Student: How does a nanobody grip a site that mixes exposed strand backbone, a partly hydrophobic helix and acidic side chains? The target is a gammaproteobacterial sulfurtransferase.

Its sequence: MTQPEMTRNYTTIELDEDGFLLDPEKWNQELAATLAAHDGLILGEEHRELLLSLRDFYFTHGYAPQERHVCFFHQQDKYCLERLFHDQYREAWRLAGLPNPGEEYKSYM

The starting nanobody: QVQLQESGGGLVQPGGSLRLSCAASGSTFSSLDMGWYRQPPGKQREWVATIKSDGSINYADSVKGRFAISRDNAKNTVYLQMNDLKPEDTAVYYCNAGGKKMISWGQGTQVTVSS

The two are predicted to dock like this:
Amino acid sequence: MTQPEMTRNYTTIELDEDGFLLDPEKWNQELAATLAAHDGLILGEEHRELLLSLRDFYFTHGYAPQERHVCFFHQQDKYCLERLFHDQYREAWRLAGLPNPGEEYKSYM
Amino acid sequence: QVQLQESGGGLVQPGGSLRLSCAASGSTFSSLDMGWYRQPPGKQREWVATIKSDGSINYADSVKGRFAISRDNAKNTVYLQMNDLKPEDTAVYYCNAGGKKMISWGQGTQVTVSS
Repeated sequence: MTQPEMTRNYTTIELDEDGFLLDPEKWNQELAATLAAHDGLILGEEHRELLLSLRDFYFTHGYAPQERHVCFFHQQDKYCLERLFHDQYREAWRLAGLPNPGEEYKSYM
Repeated sequence: QVQLQESGGGLVQPGGSLRLSCAASGSTFSSLDMGWYRQPPGKQREWVATIKSDGSINYADSVKGRFAISRDNAKNTVYLQMNDLKPEDTAVYYCNAGGKKMISWGQGTQVTVSS
């Protein structure tokens, strides 16, 4: 019987052509930090809390929250995701390991 | 597919130095962003340093000034020079590669700094 938190991390994590995680269940804060570091972004506590919030919202409701609602919940300005994630809500979504929004039919993202 | 092979770990006294190497194969190395992560005993894996394909470098605050990351694209190898080692640096060190469609980690190499 092996301890789950002590499992080796010899894992290749596959991304789609846009850099989105293909298997949302493989996400954790370490993967988020790794993806961010490869983009030149060092994740701080504010980033990590927002990413978890995006994941919690999505898995609860099945759609993406509006940026201002997530930001105000965390006592941030209404553009906090753009400000913290290289001017793009979509980058925060990607670092949160959530499904690629893809085509325009996911416009509420 | 990228395969990563770390080497250079070992037992060292505080204040000592070690140089880790990571050989990559199975992809165009010059296009990969390379990095080092570490997992201290009983703790989660944490980022140490990154060297991007364009040569830009970043370090975690805890290692700035003591560690130096570098790459040799001709040898498909990334290095981590670790100086002034401290007991807190004891961990399994993992090489990491980021490509367009994948992120990979190696099997890790143990570094033990024993006082």

Tutor: It must pair backbone groups and cover nonpolar surface without stranding charges. Initially, its CDR3 loop hydrogen-bonds along target T11 to L15, while its framework lies against the helix bearing target T34 and H38. All structures and outcomes here are computed, and none is measured. Numbering is sequential along each chain, rather than by antibody convention.

Student: Each mutant builds on the reference, the best nanobody so far. What about A to P at position 97 with G to V at position 98?

Tutor: Predicted binding is far weaker. Both original residues graze target H38, and the mutant finds no reliable placement. Proline and valine may restrict the base of CDR3 too much.

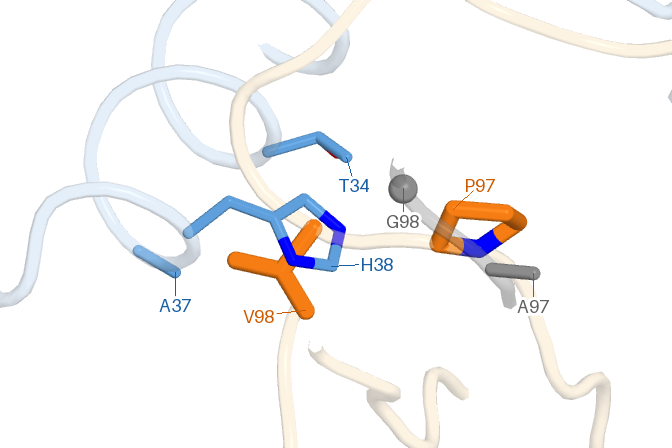
A97P and G98V overlaid on the earlier pose near target T34, A37 and H38, with old side chains gray, new ones orange and target residues blue. Only one of the repeated predictions is pictured each time, with dashes for its possible hydrogen bonds; the text goes by what most predictions agree on, which may be fewer bonds.

Student: K to R at position 52, with I to L at position 103?

Tutor: This mutant outperforms in silico and becomes the reference. In CDR2, position 52 shifts its hydrogen bond from the backbone of target H38 to that of A37. Leucine retains the backbone bond to target I13 and packing against T34 and L35, though not L15. Nanobody R45 also gains a bond to target Y10's backbone. Neither mutation can be credited alone.

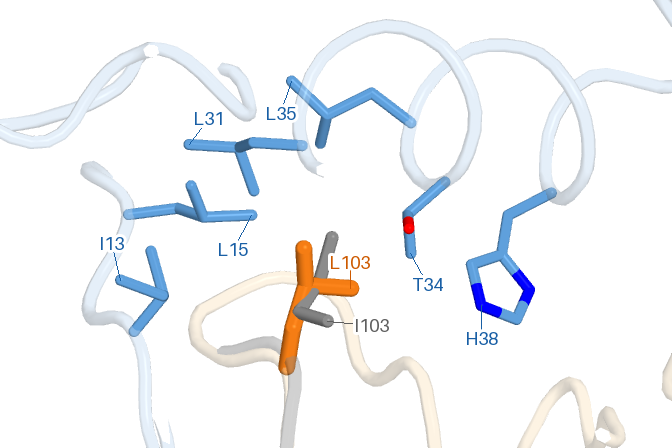
I103L among target I13, L15, T34 and L35.

Student: D to Y at position 33, and N to Y at position 58?

Tutor: The modelled interface deteriorates sharply. D33 in CDR1 rests against target H38, and N58 in CDR2 against target I42. With both tyrosines, no dependable pose emerges, perhaps because of their bulk.

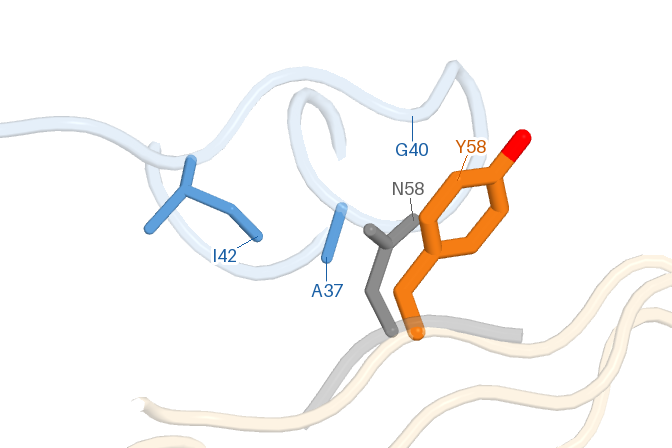
N58Y near target A37, G40 and I42.

Student: R to K at position 52, plus K to R at position 101?

Tutor: The pair is inferior by the score. Lysine bonds to target H38's backbone again, and nanobody R45 loses its bond to target Y10. Either residue at 101 forms a salt bridge with target E17, so I suspect position 52.

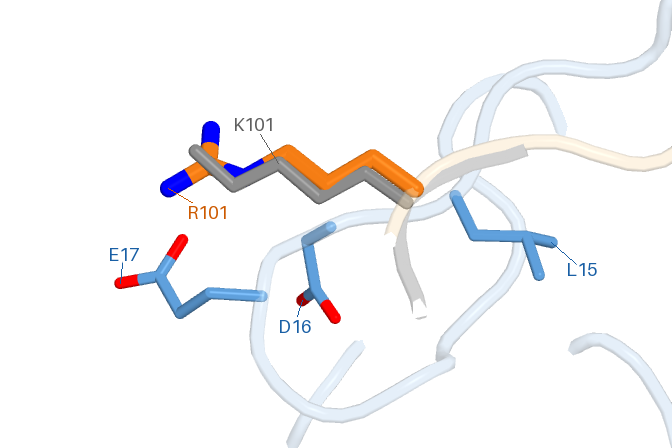
K101R beside target L15, D16 and E17.

Student: D to H at position 33, with L to Q at position 103?

Tutor: Predicted binding is weaker. Histidine still contacts target H38. Glutamine gains a hydrogen bond to that residue but loses packing on target T34; a polar amide plausibly suits this hydrophobic patch less well.

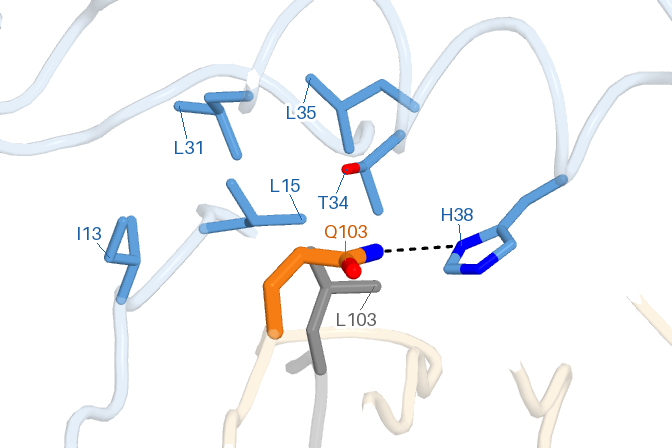
L103Q among target I13, T34, L35 and H38.

Student: L to R at position 103, and S to L at position 104?

Tutor: These are predicted to diminish binding greatly. L103 nestles against target T34 and L35, while S104 skims target T11 and T12. The mutant has no trustworthy pose, and burying arginine's charge is a likely cost.

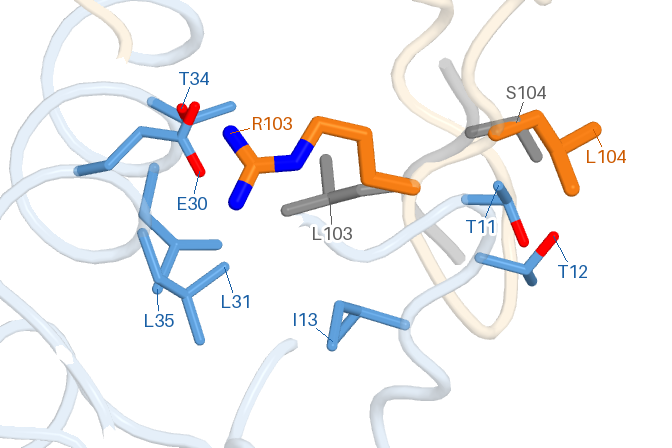
L103R and S104L overlaid on the earlier pose near target T12, I13, T34 and L35.

Student: D to N at position 33, with K to R at position 101?

Tutor: The modelled interface improves, and both mutations enter the reference. Asparagine stays against target H38. Arginine keeps the backbone bond to target L15 and packing on E17, but loses the salt bridge. These contacts don't explain the gain, though removing a negative charge may suit an acidic target.

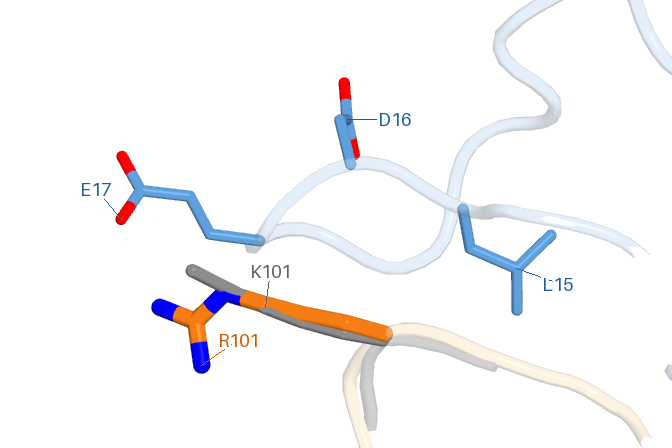
K101R alongside target L15, D16 and E17.

Student: T to D at position 50, and S to N at position 104?

Tutor: The mutant underperforms badly in silico. T50 in CDR2 lies on target A37, and S104 bonds to target T11's backbone. No convincing pose remains, possibly because a carboxylate fares poorly against alanine's methyl group.

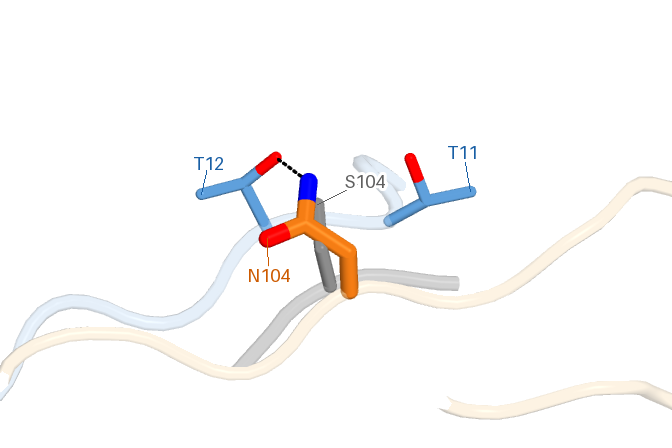
S104N near target T11 and T12.

Student: R to H at position 101, with S to Q at position 104?

Tutor: Predicted binding is essentially unchanged, so the reference stays. Histidine preserves the contacts with target L15 and E17, and glutamine adds a hydrogen bond to target T12 without evident benefit.

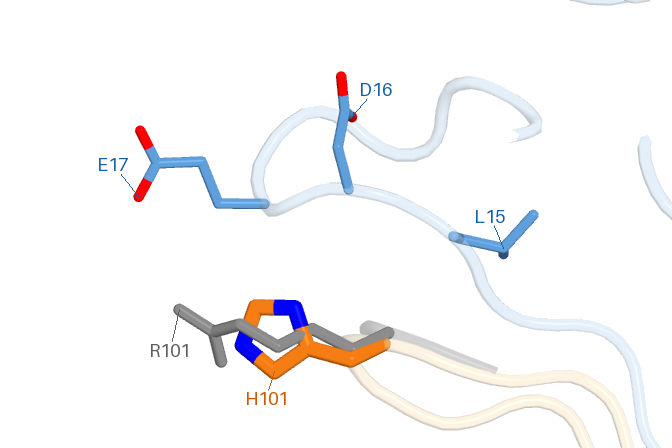
R101H beside target L15, D16 and E17.

Student: N to Y at position 33, and G to R at position 98?

Tutor: This is far inferior by the score. Both original residues sit by target H38, and the mutant cannot be placed confidently. Large side chains may overcrowd that spot.

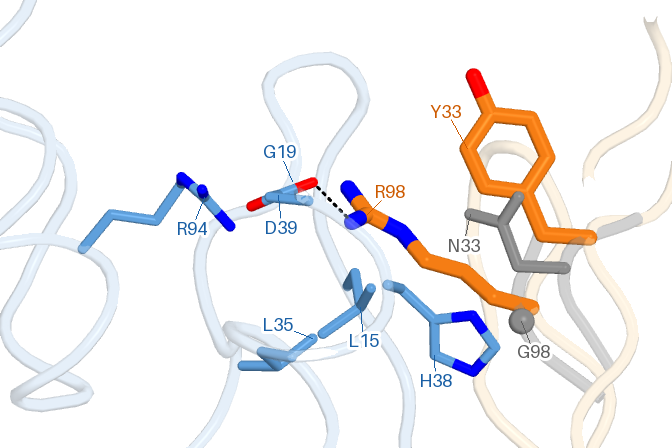
G98R and N33Y near target L35, H38 and D39.

Student: A to Y at position 97, with K to R at position 100?

Tutor: Predicted binding is much weaker. Tyrosine brushes target H38 as alanine does, while arginine keeps a glancing contact with target D16 but leaves L15 and G19. Such small differences don't account for the drop.

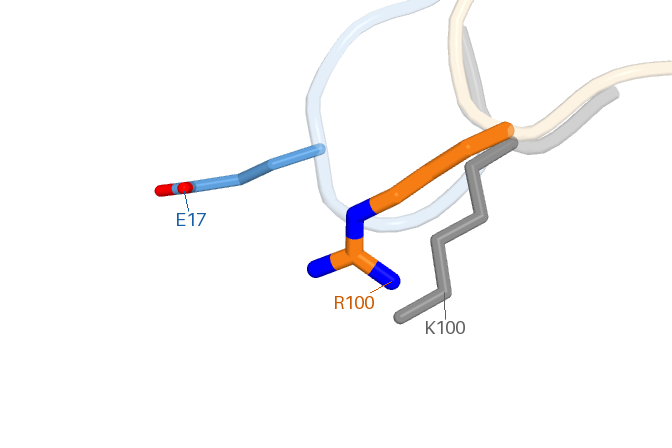
K100R near target E17.

Student: K to G at position 100, and L to Y at position 103?

Tutor: The modelled interface deteriorates severely, with no reliable pose. K100 is peripheral, whereas L103 fits against target L15, T34 and L35. Glycine might loosen the loop, or tyrosine's hydroxyl might be buried without a partner.

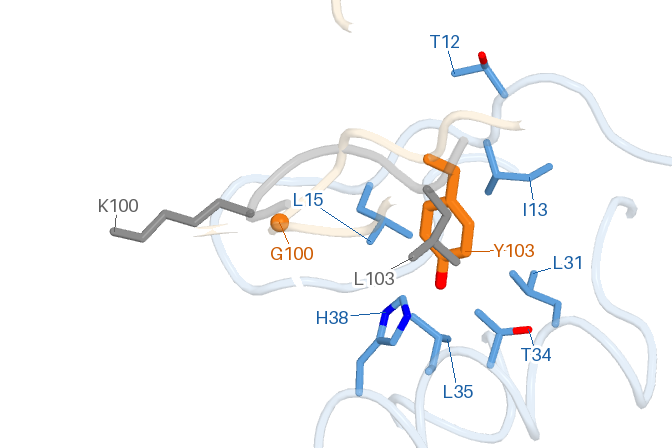
L103Y and K100G overlaid on the earlier pose near target I13, L15, T34 and L35.

Student: N to Y at position 58, with M to I at position 102?

Tutor: The mutant underperforms in silico. Position 58 trades target I42 for G40, while 102 remains marginal beside the target strand. Nanobody R52 also loses packing on target H38, and L103 on target T34, suggesting a poorer fit to the helix.

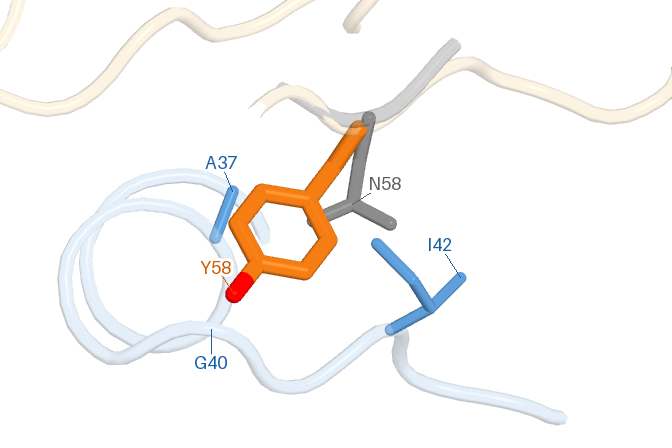
N58Y beside target A37, G40 and I42.

Student: N to T at position 33, and N to S at position 96?

Tutor: Together they are predicted to diminish binding sharply. N33 leans on target H38 and N96 hydrogen-bonds to it. The mutant lacks a credible pose, perhaps because the shorter replacements cannot reach that histidine.

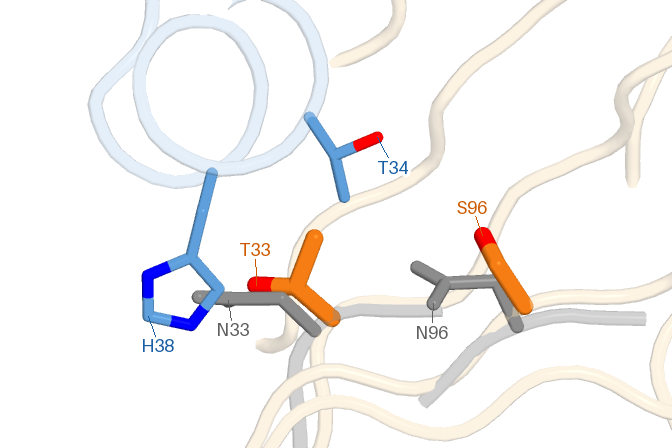
N33T and N96S near target T34 and H38.

Student: N to E at position 96, with M to A at position 102?

Tutor: This mutant is superior by the score and becomes the reference. Glutamate keeps the hydrogen bond to target H38 and adds packing on T34, plausibly through its extra length. Alanine, like methionine, only skims the target strand. Their contributions can't be separated.

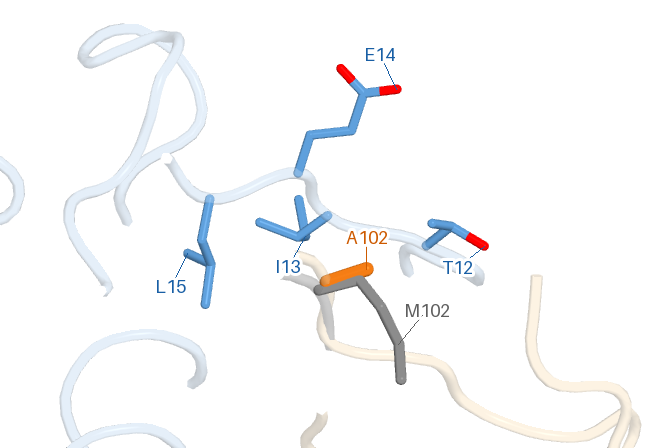
M102A beside target T12, I13, E14 and L15.

Student: M to L at position 34, and A to E at position 102?

Tutor: Predicted binding is weaker. Nanobody position 34 makes no lasting target contact either way. Glutamate packs on target T12, but nanobody Q39 and R45 lose their hydrogen bonds to target N9 and Y10, respectively. Repulsion from nearby target E14 may contribute.

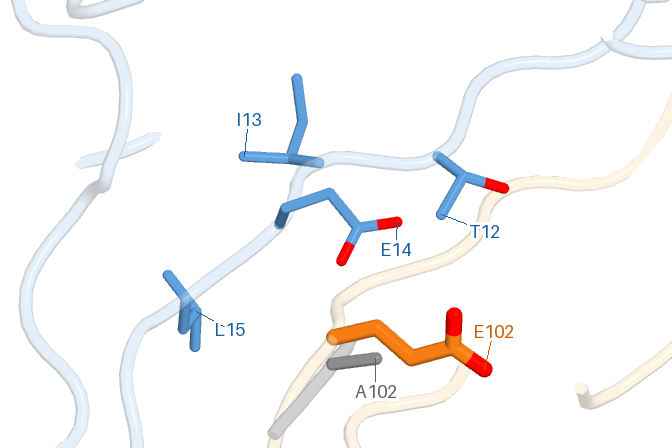
A102E beside target T12, I13, E14 and L15.

Student: G to L at position 98, with A to E at position 102?

Tutor: The mutant is greatly inferior by the score. Light contacts with target H38 and the strand give way to an uncertain pose. Since the preceding mutant stays docked with E102, leucine at 98 is the stronger suspect.

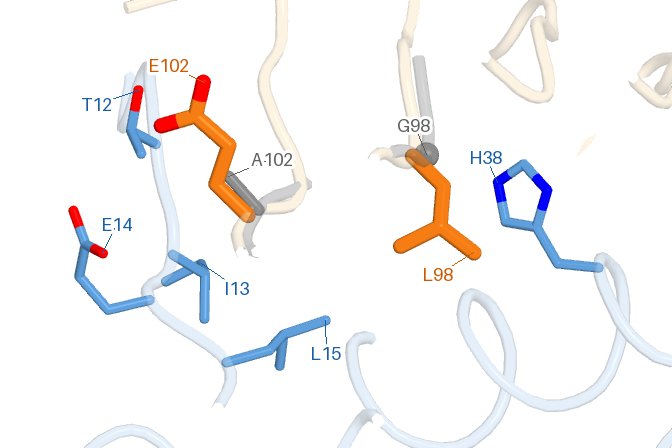
A102E and G98L near target T12, E14 and H38.

Student: L to F at position 103, and S to R at position 104?

Tutor: The modelled interface deteriorates. Phenylalanine extends the packing to target I13, T34 and H38, and arginine bonds to target T12. However, nanobody E96 loses its contact with target T34, so the ring may crowd its neighbor.

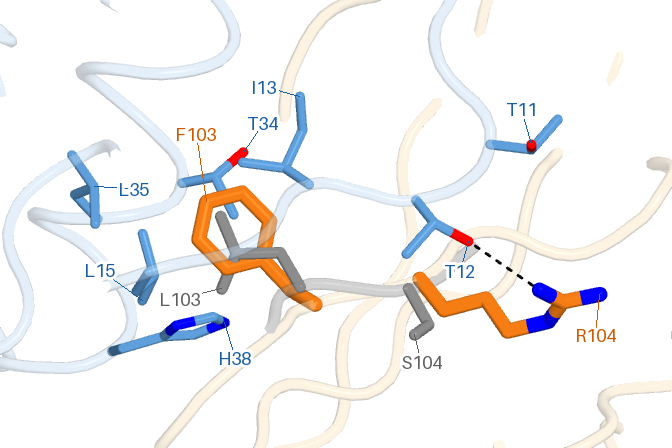
L103F and S104R near target T12, I13, T34, L35 and H38.

Student: R to Y at position 101, with S to R at position 104?

Tutor: Predicted binding is about level, leaving the reference in place. Tyrosine retains the contacts with target L15 and E17, and arginine rests on target T12. With R104 tolerated here, phenylalanine probably explains the preceding loss.

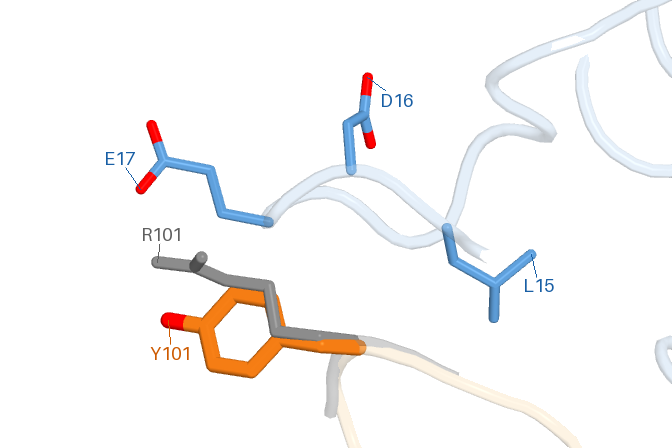
R101Y beside target L15, D16 and E17.

Student: Which design is best overall?

Tutor: The one carrying N33, R52, E96, R101, A102 and L103. It far outperforms the start in silico, although its predicted interface is only moderately confident.

Its sequence: QVQLQESGGGLVQPGGSLRLSCAASGSTFSSLNMGWYRQPPGKQREWVATIRSDGSINYADSVKGRFAISRDNAKNTVYLQMNDLKPEDTAVYYCEAGGKRALSWGQGTQVTVSS

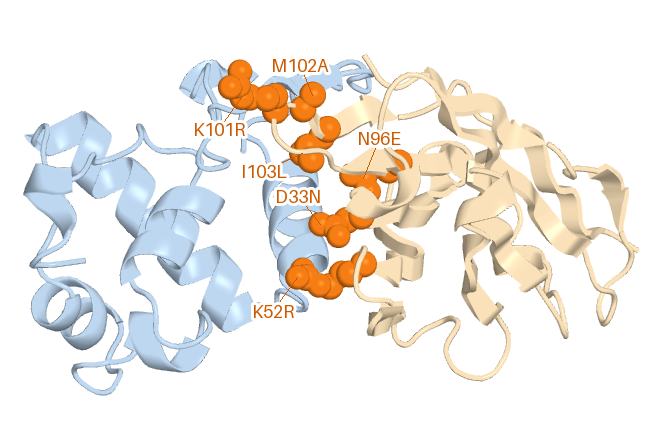
The final complex, with the target pale blue, the nanobody pale orange and side chains that differ from the start as orange spheres.

Student: What does this target want from a binder?

Tutor: The predictions favor backbone pairing from nanobody positions 101, 103 and 105 to target L15, I13 and T11. In the framework, aromatic Y37, W47 and W105 cover target T34, A37 and I42, while R45 pairs with target E30.

They also favor an aliphatic side chain at 103, ideally leucine, against target L15 and L35. Around target H38, the preferred combination is asparagine at 33, arginine at 52 and a hydrogen-bonding glutamate at 96. Positions 101 and 104 tolerate variety, and alanine suffices at 102.

The models suggest avoiding replacements of A97 or G98, tyrosine at 33 or 58, acids at 50 or 102, and polar or aromatic residues at 103. Because mutations come in pairs, these individual preferences remain inferences.